# Tuning a nanobody against a staphylococcal DUF3846 protein

The target was a DUF3846 domain-containing protein from Staphylococcus, possibly a single domain of it: MRTFYMYSEKTQSLTTINAHETVDTLKLFYQIIGCNIVEMVYLDHGITIVVDEEGLLKNPIDINVIKEKKTNQTMQMTGNMIFIAIDEYGQTVGLNEKQMKYIEKELEIVTIPISLLT

The starting binder was a 123-residue nanobody: QVQLVESGGGLAQAGGSLRLSCAASGRTISDFIMAWFRQPPGKEREFVAAGRWSRGTTYYADSVKGRFTISRDNAKNTVYLQMNSLKPEDTAVYYCAAIELLSSPTLDVLFYWGQGTQVTVSS

Structure prediction before any mutation:
């Protein structure tokens, strides 16, 4: 059983996804994010964010601002975001407890209307 | 930097009204996009309203549109949230935020947060 976190743009909250080891994760990501091509954004601590690669091209209403609290570095993404880990063979694996605590405590995620930034 | 202090929270009845205030010091509110967020019990912080008065625009979450109004008083360096037709679902800690946009080469978006003020709406 693999545990992922999903940030829902609509509810502006983190939720847990549990996927059996046999689940086609790419198909799952497409369904959750609502897209047909994803981008992988690699963070420190072995954490990867999965997002719609073409999200900015779809005239989004909202944008997510992600800040790492200790460094104050920020990034911006559109749509639902899935937090995963990648093993040494490049395979999608579940988050461990340390990674889950890092996402919960050290990342600040705020969704705002994208027009505030333009 | 900028310091933000919210006030005006408290207990209200469903259908009632409250006005929240956010007093800023250190820098003028005209330097920022000013916003209100709220954190309902057991949930994450969510966007409520914002004003970008340099462009004459205001923004509201769908759940509060038509009921809440963001405004400012530049002379008092203060932002307000008028909350009308309150519902139990509006129960949350309300946070004021100042949003600073820093240029180049990528857009940095910085948030400065107040301490929050509790709003409780009973049925």

The site centered on the target's short C-terminal helix, which carries L116 and L117, and on nearby strands bearing Q12, V65, V110 and I112. Numbering runs sequentially along each chain, without an antibody scheme. All structures and outcomes here were computed, not measured.

## Round 1: L101→F

The L101→F variant's predicted engagement with the target faded. In the binder's CDR3, leucine had rested against target L117. With phenylalanine there was no reliable pose to inspect, so a poor fit for the ring is only a guess.

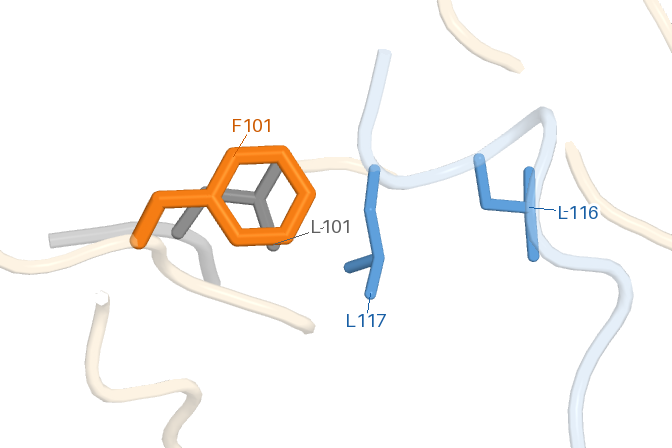
L101→F near target L116 and L117, with the old side chain gray, the new one orange and target residues blue. These views use one predicted model apiece and draw its polar contacts as dashes; the text counts only contacts that most of the models share.

## Round 2: F111→W

My read on F111→W: probably no real difference in predicted affinity. Both CDR3 rings lay against target V65, V110 and I112. The variant added backbone hydrogen bonds from W111 to target K67 and from binder V109 to target T74, without earning a place as lead.

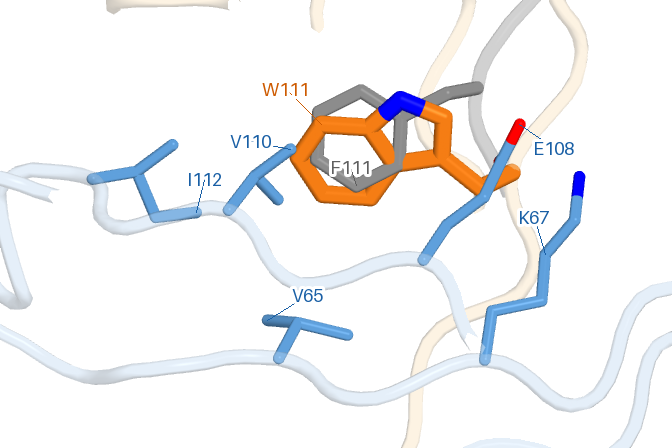
F111→W near target V65, K67, V110 and I112.

## Round 3: L101→D

The verdict on L101→D was reduced predicted binding. Aspartate gave up leucine's contact with target L117 and found no stable partner. A short, charged side chain probably suits this greasy spot poorly. Both replacements having lost, L101 stayed.

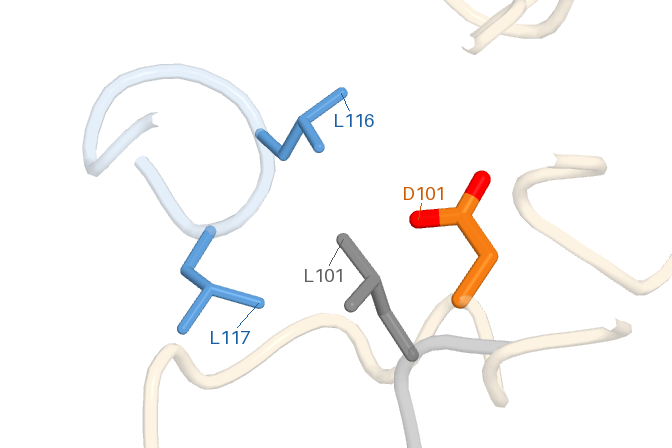
L101→D near target L116 and L117.

## Round 4: R52→L

For R52→L, modelled binding moved neither up nor down. The CDR2 arginine had leaned on target L116 and hydrogen-bonded to its backbone, while leucine only grazed S115 and L116. New hydrogen bonds from CDR3 to target T74 may have compensated. The starting design remained the lead.

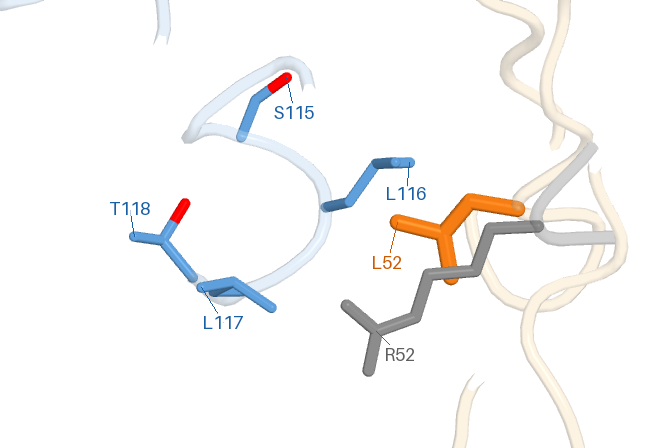
R52→L near target S115 and L116.

## Round 5: L110→Q

With L110→Q, predicted engagement intensified. The CDR3 leucine had no lasting target contact, and glutamine merely brushed target K67 and N72. An amide plausibly suits those polar neighbors better, though such light contact hardly explains the gain. This variant became the current lead.

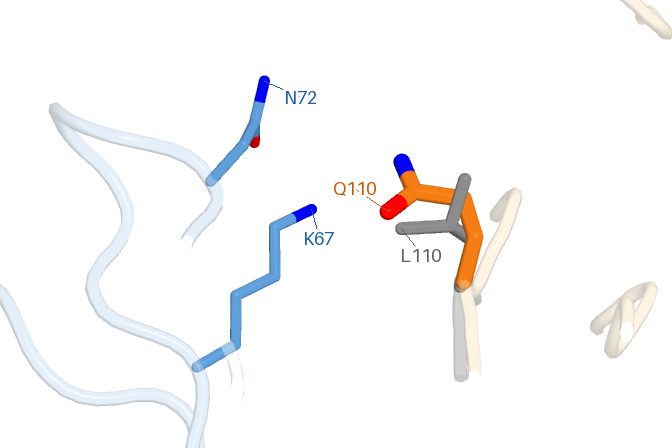
L110→Q near target K67 and N72.

## Round 6: Y59→E

I read Y59→E as a probable gain in predicted affinity. The CDR2 tyrosine had covered target P113, S115 and L116, hydrogen-bonding to the S115 backbone. Glutamate still touched P113 and L116 and hydrogen-bonded to S115 itself. A carboxylate is a good partner for a serine hydroxyl, which may account for the improvement. E59 was carried forward.

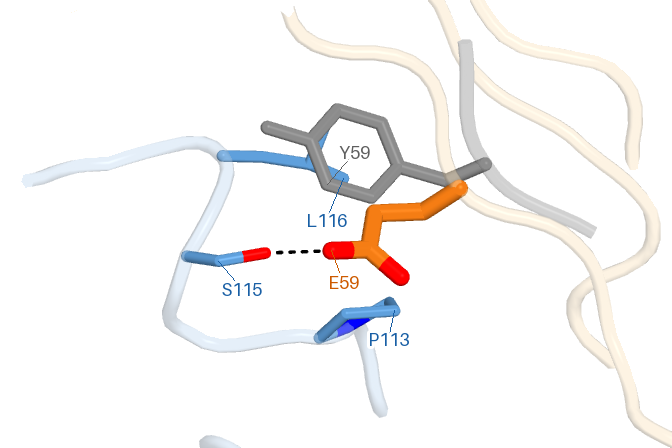
Y59→E near target P113, S115 and L116.

## Round 7: I33→R

The computed verdict on I33→R was weaker binding. In CDR1, isoleucine had nestled against target L116, whereas arginine hydrogen-bonded to its backbone. Binder F47 and E59 also lost their hold on L116, and R52 shifted its hydrogen bonding to neighboring residues. Stripping nonpolar cover from that leucine likely cost more than the new bonds returned, and I33 stayed.

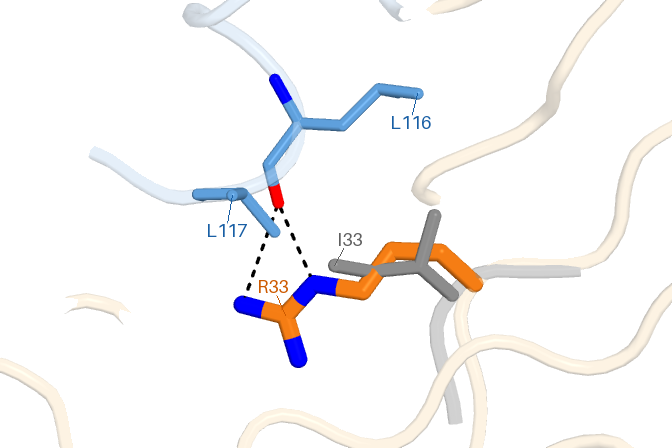
I33→R near target L116 and L117.

## Round 8: L107→Y and F111→L

Together, L107→Y and F111→L sent predicted binding upward. At CDR3 position 107, tyrosine kept leucine's contacts with target I63, I114 and L117 and also reached L56. At 111, leucine kept V65, traded V110 for K67 and formed a backbone hydrogen bond to K67. Binder I99 also settled against target I112. Both substitutions entered the current lead, though this round could not apportion the credit.

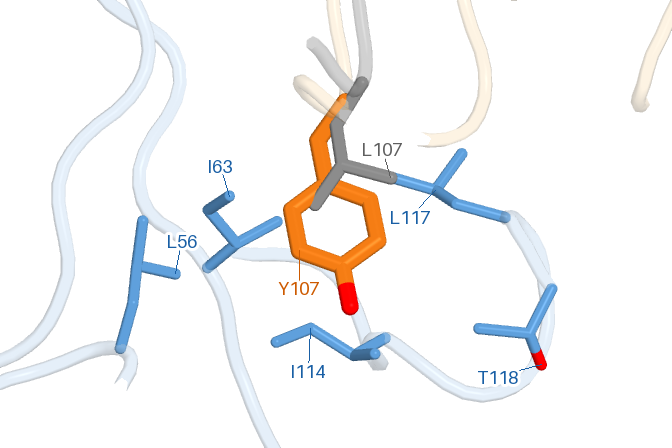
L107→Y near target L56, I63, I114 and L117.

## Round 9: Y107→F

The Y107→F variant's modelled engagement held steady. Phenylalanine met the same hydrophobic cluster of target L56, I63, I114 and L117, plus T118. The tyrosine hydroxyl appeared dispensable, but the lead kept Y107.

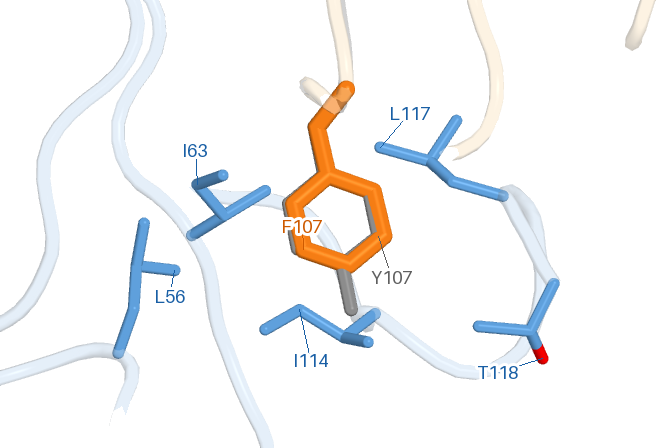
Y107→F near target L56, I63, I114, L117 and T118.

## Round 10: S104→L

My read on S104→L: little change in expected affinity. Serine and leucine alike only skimmed target L117, so this CDR3 position probably lay too far out for added grease to help. S104 was retained.

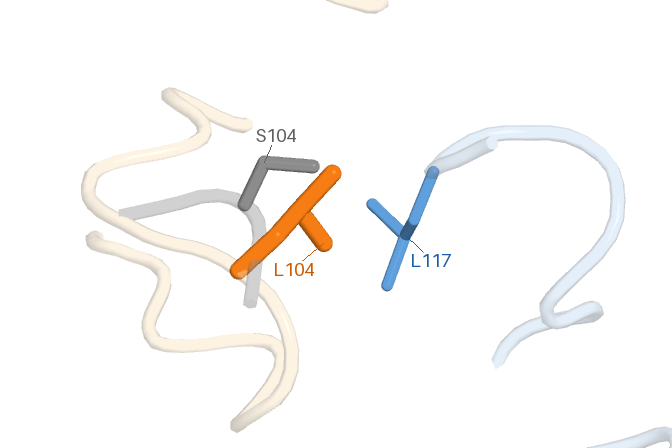
S104→L near target L117.

## Round 11: R55→I

The verdict on R55→I was unchanged predicted binding. In the current lead, this CDR2 arginine made only glancing contact with target T118, and isoleucine did likewise with S115. Neither seemed to contribute much, and R55 remained.

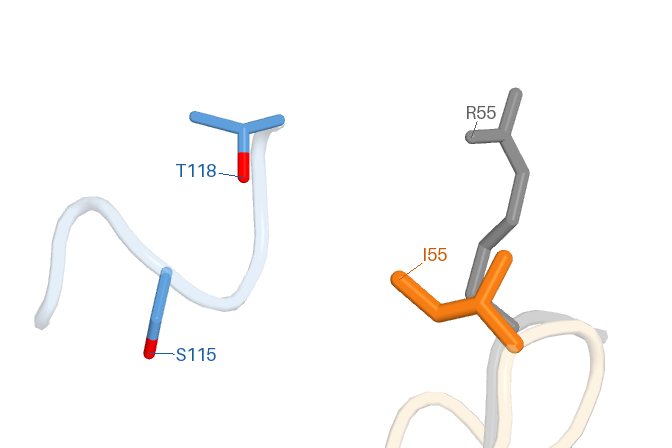
R55→I near target S115 and T118.

## Round 12: R52→T and T106→D

For R52→T with T106→D, the predicted direction was downward. Threonine at 52 lost arginine's hydrogen bond to the target L116 backbone. In CDR3, aspartate at 106 stayed on the fringe of target Q76, as threonine had. Position 52 had tolerated leucine in an earlier background, so the lost bond need not be the cause. Neither substitution was kept.

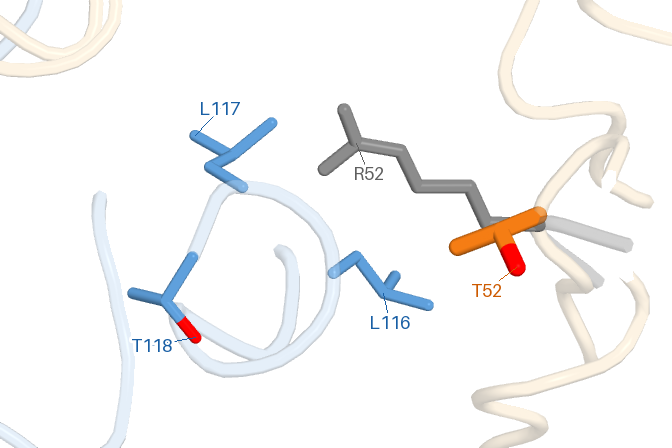
R52→T near target L116, L117 and T118.

## Round 13: Y107→L

Restoring leucine with Y107→L left predicted engagement about level. It lost target L56 but still held I63, I114 and L117. This suggests that the round 8 gain owed more to F111→L than to the tyrosine. The lead nevertheless kept Y107.

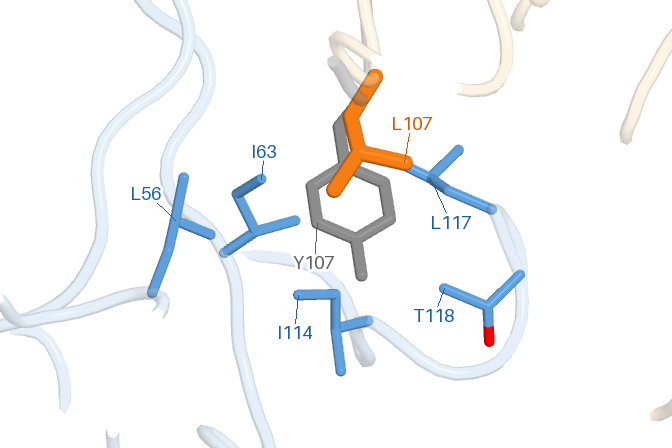
Y107→L near target L56, I63, I114 and L117.

## Round 14: E59→L and T106→E

I read E59→L with T106→E as a probable loss in computed affinity. Leucine preserved the contacts with target P113 and L116 but could not hydrogen-bond to S115. Glutamate at 106 still scarcely reached target Q76. The missing bond is a plausible cause, but both losing pairs put an acid at 106, and neither isolated it. The lead was unchanged.

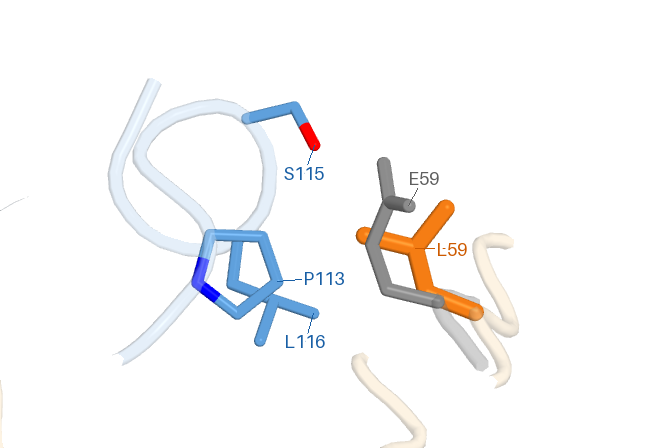
E59→L near target P113, S115 and L116.

## Round 15: R55→S

The modelled verdict on R55→S was unchanged binding. Serine dropped the faint contact with target T118, while binder T57 came to rest on target S115. Position 55 again looked permissive, and the lead stood.

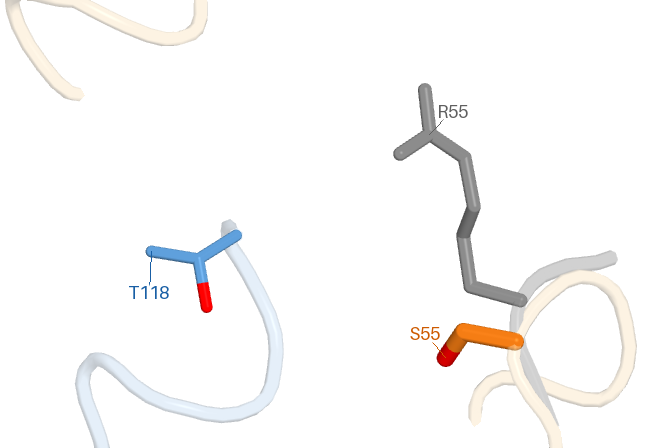
R55→S near target T118.

## What this target wants

The best design came from round 8 and carried Y59→E, L107→Y, L110→Q and F111→L. It had a confidently modelled interface and far better predicted binding than the start.

Its sequence: QVQLVESGGGLAQAGGSLRLSCAASGRTISDFIMAWFRQPPGKEREFVAAGRWSRGTTEYADSVKGRFTISRDNAKNTVYLQMNSLKPEDTAVYYCAAIELLSSPTYDVQLYWGQGTQVTVSS

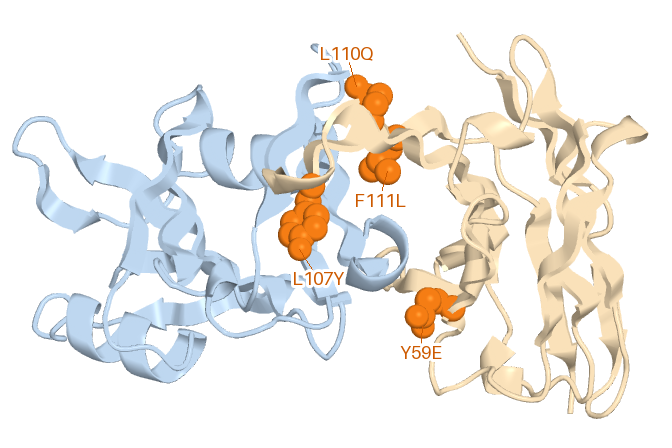
The final complex, with the target pale blue, the binder pale orange and side chains that differ from the start as orange spheres.

The predictions favor nonpolar cover for the target's helix: binder I33, F47 and A50 around L116, and L101 and V109 against L117. Position 107 suits a sizable hydrophobe against target I63, I114 and L117, with leucine, phenylalanine and tyrosine performing alike. On the target's strands, leucine appears preferable at binder 111, beside V65 and K67. Binder F37, I99 and W113 covered the target's V110 and I112 patch, though they were never varied.

At polar spots, the models favor glutamate at binder 59, paired with target S115, and glutamine at 110, which hydrogen-bonded to the target N72 backbone in the final complex. Binder positions 55 and 104 seem to matter little. The predictions argue against arginine at 33 and against aspartate or phenylalanine at 101, while acids at 106 remain suspect but unproven.